The target was a competence/damage-inducible CinA-like protein from Reinekea, possibly a single domain of it. Its binding site was a largely helical patch bordered by loops.

Target sequence: MLAQLAQTLLARKLTLSSVESCTGGGLAAQCTDLPGSSAWFLGSVVTYANSMKLQLGVDPHVLAEQGAVSAAVVSAMAQKGLEYCASDWCVAISGVAGPDGGSAEKPVGTVWLAWAQGDQVWSERQLFSGSRQQIRQQAIDRALGKLLILLN

Starting design, a 74-residue minibinder: MEGLSPEDREALERAKEVLAADLSDRERIHYLWRVIQKLRRRGSNSRSYYQVLRYLYGLLAAAIDVYRYHHFHR

Backbone model:
Amino acid sequence: MLAQLAQTLLARKLTLSSVESCTGGGLAAQCTDLPGSSAWFLGSVVTYANSMKLQLGVDPHVLAEQGAVSAAVVSAMAQKGLEYCASDWCVAISGVAGPDGGSAEKPVGTVWLAWAQGDQVWSERQLFSGSRQQIRQQAIDRALGKLLILLN
Amino acid sequence: MEGLSPEDREALERAKEVLAADLSDRERIHYLWRVIQKLRRRGSNSRSYYQVLRYLYGLLAAAIDVYRYHHFHR
Repeated sequence: MLAQLAQTLLARKLTLSSVESCTGGGLAAQCTDLPGSSAWFLGSVVTYANSMKLQLGVDPHVLAEQGAVSAAVVSAMAQKGLEYCASDWCVAISGVAGPDGGSAEKPVGTVWLAWAQGDQVWSERQLFSGSRQQIRQQAIDRALGKLLILLN
Repeated sequence: MEGLSPEDREALERAKEVLAADLSDRERIHYLWRVIQKLRRRGSNSRSYYQVLRYLYGLLAAAIDVYRYHHFHR
């Protein structure tokens, strides 16, 4: 589906950026695997440490109250990434890839995703199963798949 | 940190004052954030500025971790 996303972005003369936490840059790497991706993919900010989320501009009180894996924080990541990269769209991912770090409220596999365009933002929570690598890949697939839906 | 500008040094001293003060977790987050905002309004391209900035964001992230520990009983 990445080729279809790239074709759609190119046809509409739109650009994409990303802000990644638990996926560690994997979304950006997969985008740039496609030859010609420089025409539609601008870049990524990997906010793996929470200090990086703060540096990107996520409100420290929101991060303290909601935690990094939350609708509020992932939406802020997408909005700040959009502003920082000056792209038409930005997708953000924040979650618990495991095998450690889960809780009853946010078990391993909990991933929040957000998509920002202009002054609009969408977010969603997913609960993925599998290994750390499988959770990260499912998050990337959902991020790109939902973006294609939002573009249509 | 060696080679600090007056602004870098002021920000570090202010952060030390915040950490030493008898503040709530929420107040500590607030004031550390303000130290960072003040330093960034000035801006710089110097290595010392970026080193100080990185250090201050680390302090803020740690203060957030403390807030979450106390507030969520983990």

The site comprised target residues N50, S51, L54, Q55, P60, H61 and L63 to Q66 in helices, and D59, G67, S103 and K106 in loops. From helix 3 of the starting binder, Y57, L60, A61, I64, Y67 and R68 lay along this surface. From helix 2, W33 rested on target P60 and R26 formed a salt bridge with target E65. All structures and binding effects described here were computed, and none was measured experimentally. Each variant carried substitutions in the binder and was compared with the template, the best design at that point.

Following G58R and H73G, predicted binding to the target was enhanced. Position 58, in helix 3, only grazed target S51 as either glycine or arginine, and loop position 73 made no stable contact before or after. The contacts therefore did not explain the gain. Both substitutions entered the template.

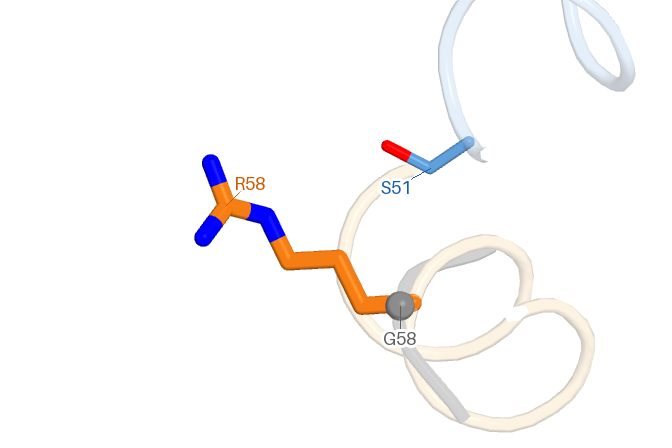
G58R beside target S51, with the old residue in gray, the new side chain in orange and the target in blue. In every panel, a dashed line is a polar contact in that particular model; the text follows the consensus of the predictions, so the two can differ.

Here L60F and R68N sharply lowered predicted binding, and the variant could not be placed reliably on the target. In helix 3 of the template, L60 lay against target L54 and P60, while R68 hydrogen-bonded to the backbone of target A64 and rested on A64 and G67. Phenylalanine may have been too bulky for the first position, or asparagine too short for the second. Neither was kept.

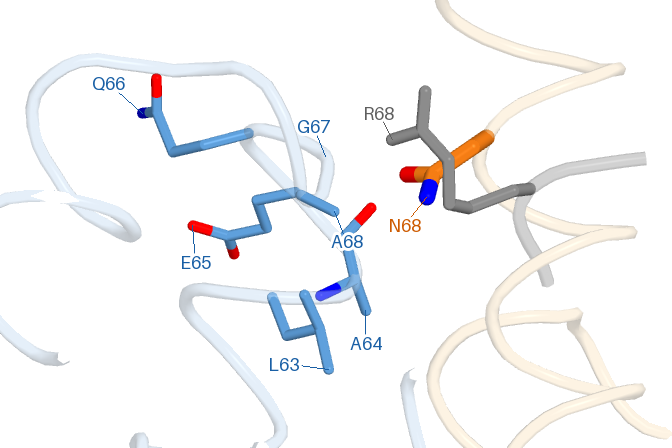
R68N and the target segment from L63 to A68.

Introduced into the template, L60F and D65P produced a large loss in predicted binding, again without a dependable model of the complex. Binder D65 had only brushed target N50, but proline lacks a backbone amide hydrogen and could have distorted helix 3. Because the leucine against target L54 and P60 was also replaced, the cause remained unresolved.

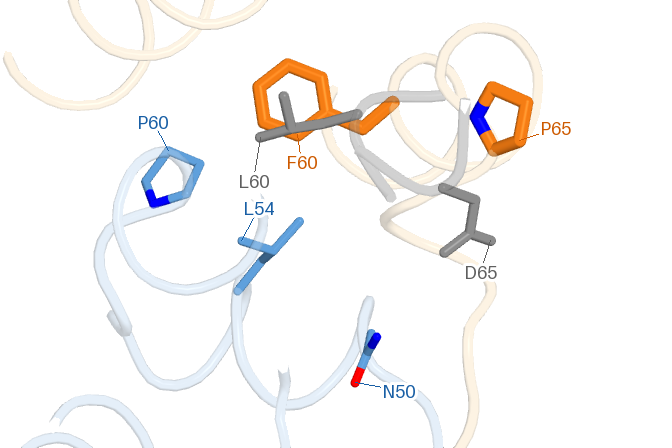
L60F and D65P with target N50, L54 and P60.

Following I64S and R68L, predicted binding was greatly reduced, and the binder's placement became uncertain. I64 had occupied a nonpolar patch formed by target L54, P60, L63 and A64, which a small polar serine would cover poorly. Leucine at binder position 68 could not reproduce arginine's hydrogen bond to the target backbone. Either loss might have sufficed.

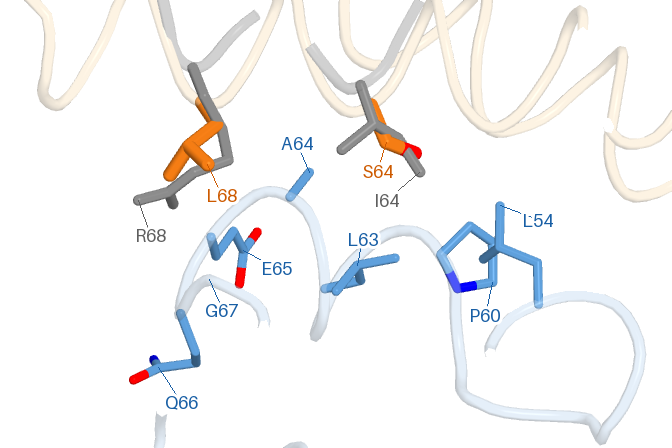
I64S and R68L with target L54, P60 and L63 to G67.

Here I29V and R58T lowered predicted binding. I29, in helix 2, had packed against target P60 and H61, which the shorter valine scarcely reached, although binder H30 and W33 gained contact with H61. Threonine, like arginine, only skimmed target S51. Looser packing at position 29 or threonine's weaker preference for helices may have contributed, and the template was retained.

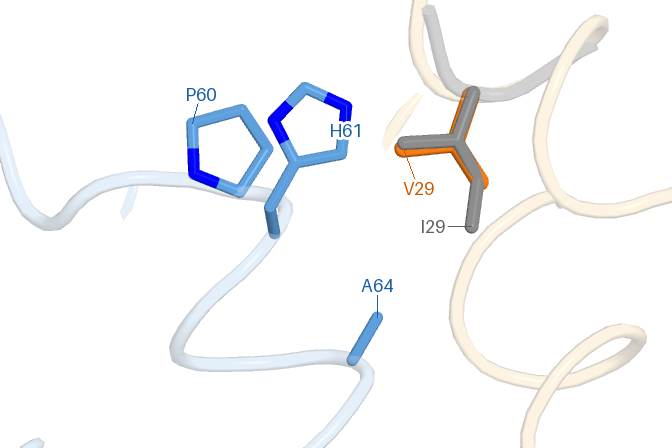
I29V with target P60, H61 and A64.

Introduced into the template, R58Q and A61N produced a loss in modelled binding. Binder A61 had sat against target S51, whereas asparagine made only glancing contact with N50, S51 and L54, and Q58 made no lasting contact. Binder R40 gained a hydrogen bond to the backbone of target Q55, but R68 left target G67, suggesting that the larger residue at 61 may have shifted the binder.

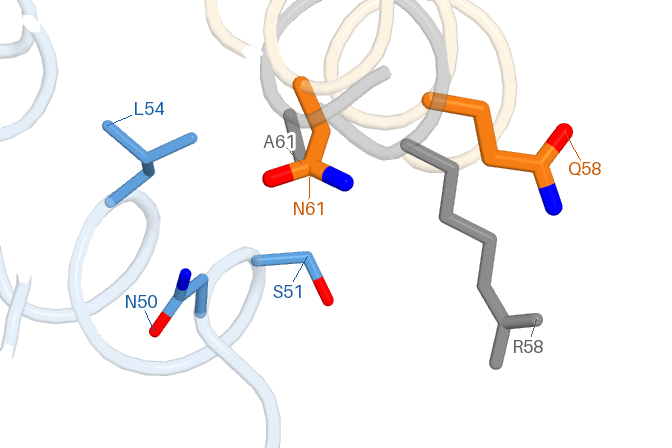
A61N and R58Q with target N50, S51 and L54.

Following R58S and F72R, predicted binding was reduced. Both helix 3 positions lost faint contacts, 58 with target S51 and 72 with target A64 and E65. The new arginine formed no salt bridge with that glutamate. Such marginal contacts offered little explanation, and the variant was set aside.

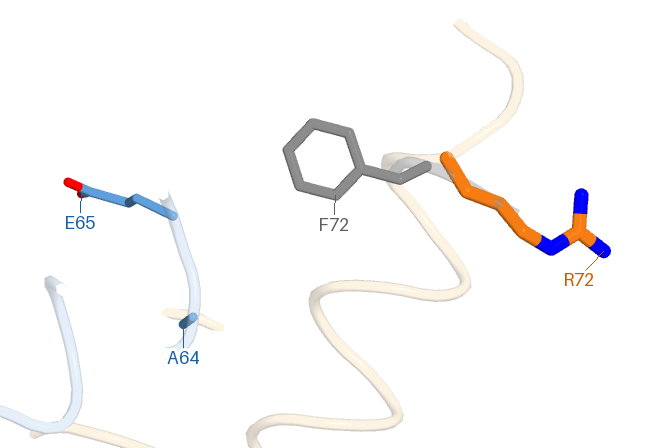
F72R with target A64 and E65.

Here Y50P and I64V raised predicted binding. Position 50, early in helix 3, had no stable target contact in either form. Valine kept the nonpolar packing against target P60, L63 and A64 but no longer reached L54, while binder W33 gained contacts with target D59 and H61. The binder may have settled differently on the site, although neither substitution could be credited alone. Both were carried forward.

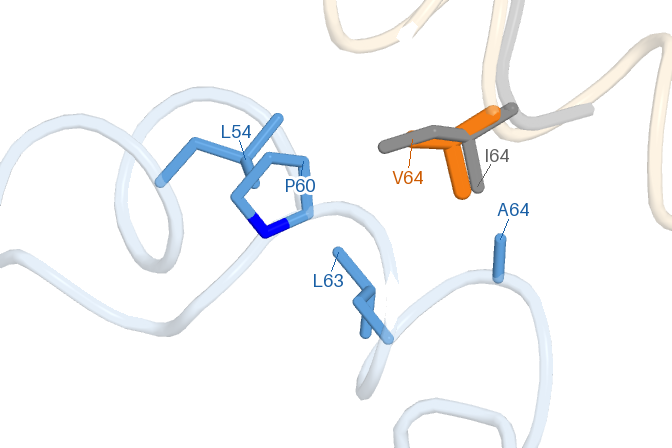
I64V with target L54, P60, L63 and A64.

Introduced into the new template, Y67R and F72Y produced a large loss in predicted binding. Y67 had lain across target A64 and E65. Arginine kept the contact with A64 and formed a salt bridge with E65, while Y72 replaced a faint contact with a hydrogen bond to the backbone of that glutamate. Exposed polar interactions compete with water, and these may have been a poor exchange for the aromatic packing at 67.

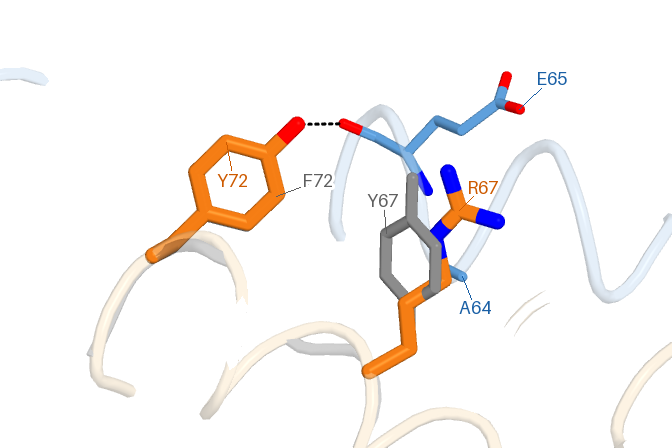
Y67R and F72Y with target A64 and E65.

Following E2R and W33Y, predicted binding was essentially unaltered. Loop position 2 made no stable contact in either form. Tryptophan had covered target D59, P60 and H61, whereas tyrosine covered only P60, suggesting that an aromatic ring against the proline supplied most of what position 33 contributed. The template was left as it was.

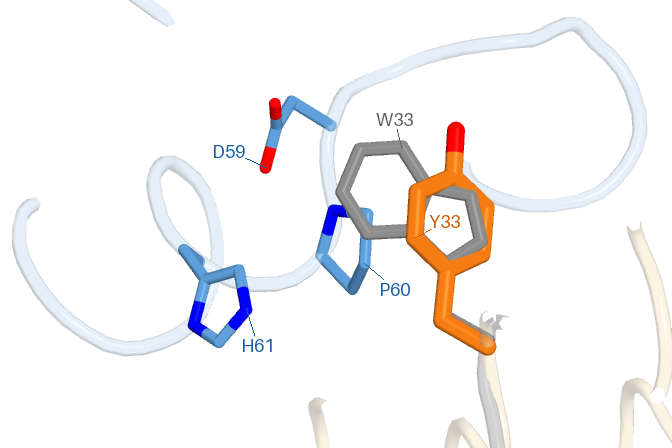
W33Y with target D59, P60 and H61.

Here I29H and Y67I lowered predicted binding severely, leaving no trustworthy bound arrangement. Histidine put a polar ring where isoleucine had met target P60 and H61, and a branched aliphatic side chain replaced the flat tyrosine over target A64 and E65. Packing from both helices may thus have been disturbed at once.

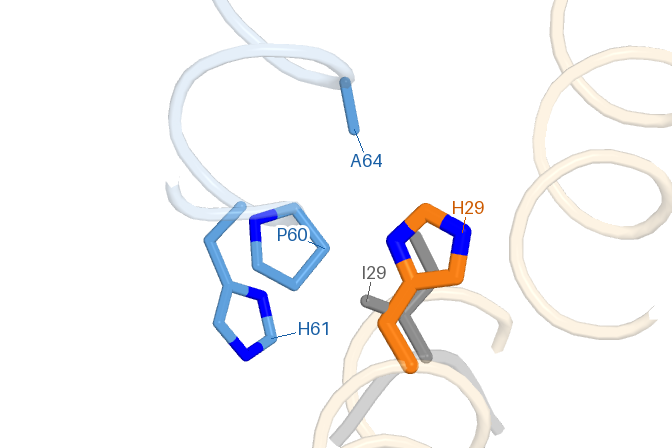
I29H, with the variant overlaid on the earlier design's pose, beside target P60, H61 and A64.

Introduced into the template, I29W and F72I produced a steep loss in computed binding. Tryptophan retained contact with target P60 and H61 and also reached A64, while position 72 remained marginal. Binder A61 gained contact with target N50, but Y67 lost its packing against target E65. The bulky indole may have crowded the interface, although removal of F72 could also have mattered.

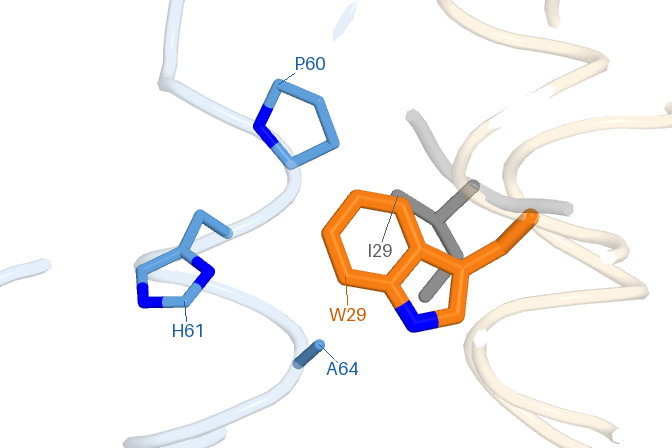
I29W with target P60, H61 and A64.

Following Y57F and Y67G, predicted binding was strongly reduced. Phenylalanine preserved the packing of position 57 against target L54 and Q55. Glycine, by contrast, gave up the contacts with target A64 and E65, and binder W33 lost target D59 and H61. This pointed to the missing ring at 67, perhaps with a more flexible helix, as the likelier cause.

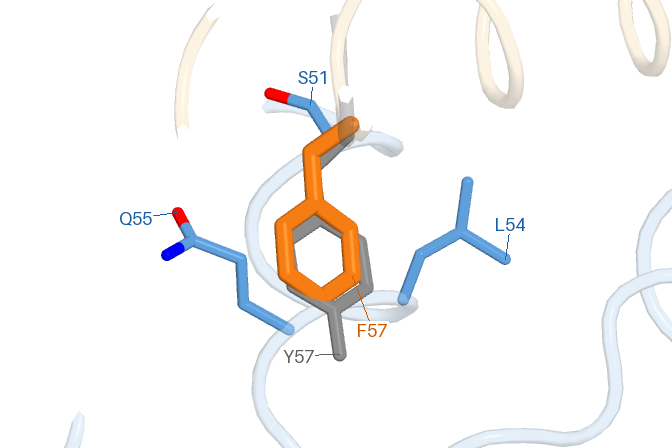
Y57F with target S51, L54 and Q55.

Here R58L and Y67W greatly lowered predicted binding. Leucine still grazed target S51, and tryptophan still covered target A64 and E65. Binder R68, however, lost its packing against target G67, and its separation from the like charge of target K106 evidently did not compensate. The larger ring may have displaced its neighbour, though the loss of R58 confounded this reading.

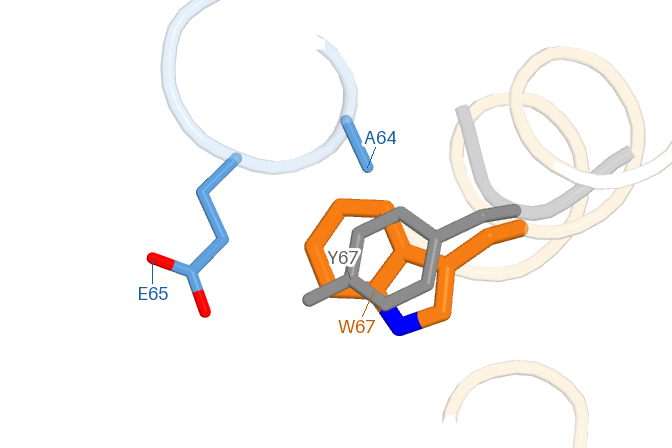
Y67W with target A64 and E65.

Introduced into the template, D8E and R54G produced a gain in predicted binding. Neither position 8 in helix 1 nor position 54 in helix 3 contacted the target stably, before or after. Binder A61 gained packing against target N50, so the effect was presumably indirect, and the contacts did not establish its origin. Both substitutions were adopted.

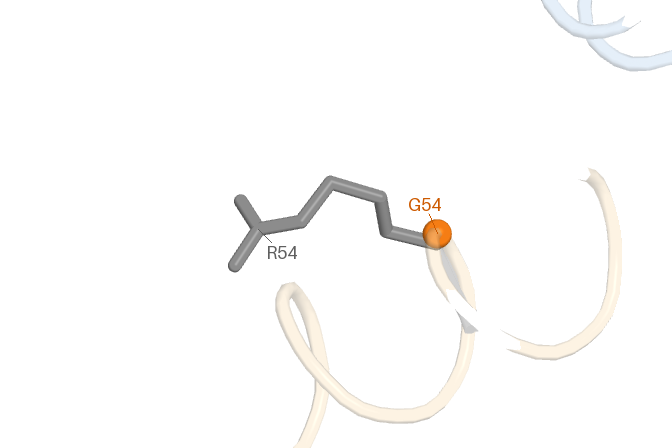
R54G, with no target residue near enough to be drawn.

Here R26A and A62G kept predicted binding about steady. Alanine at position 26 gave up the salt bridge with target E65 and only brushed target H61, while position 62 in helix 3 stayed out of stable contact. The salt bridge therefore appeared dispensable in this setting, but the variant did not replace the template.

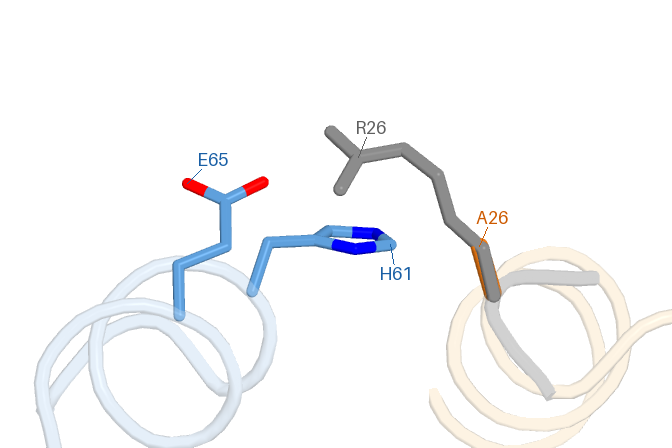
R26A with target H61 and E65.

Following L4A and V64I, predicted binding was again about unchanged. Loop position 4 held no target contact in either form. Isoleucine regained target L54, and binder Y67 formed a hydrogen bond with target E65, but I29 lost target P60 and H61, and W33 lost target D59. Gains on helix 3 may have been offset by losses on helix 2, and neither substitution was retained.

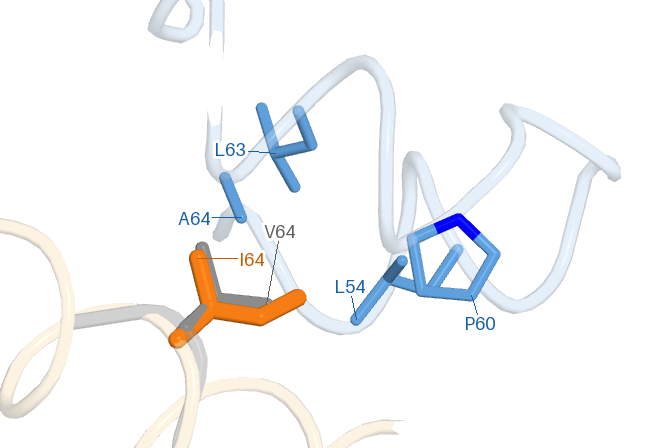
V64I with target L54, P60, L63 and A64.

The best design overall carried D8E, Y50P, R54G, G58R, I64V and H73G. It was predicted to bind far better than the starting design, and its interface was modelled with confidence.

Final sequence: MEGLSPEEREALERAKEVLAADLSDRERIHYLWRVIQKLRRRGSNSRSYPQVLGYLYRLLAAAVDVYRYHHFGR

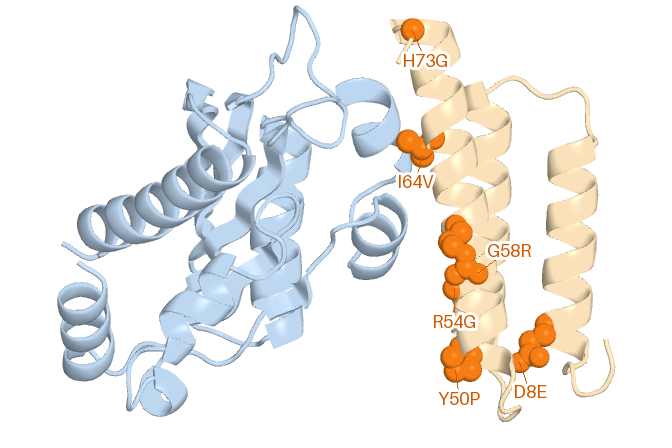
The whole final complex, with the target in pale blue, the binder in pale orange and the side chains that differ from the start as orange spheres.

Taken together, the predictions favored a binder that covered target L54, P60, L63 and A64 with closely fitting nonpolar side chains. On binder helix 3, this meant leucine at 60 and valine or isoleucine at 64, flanked by an aromatic ring at 57 and a small alanine at 61. They also favored tyrosine at 67 over target A64 and E65, and arginine at 68 reaching the target backbone. On helix 2, isoleucine at 29 and tryptophan or tyrosine at 33 suited the surface around target P60. Arginine at 58 appeared worth keeping despite its scant contact, since every variant that replaced it fared worse.

Because substitutions came in pairs, these preferences remained inferences. With that reservation, the predictions argued against enlarging binder positions 29, 60 or 61, shrinking 29, making 64 polar, replacing Y67 or R68, and placing proline within the contacting stretch of helix 3. They favored preserving close packing over adding salt bridges or hydrogen bonds to target E65.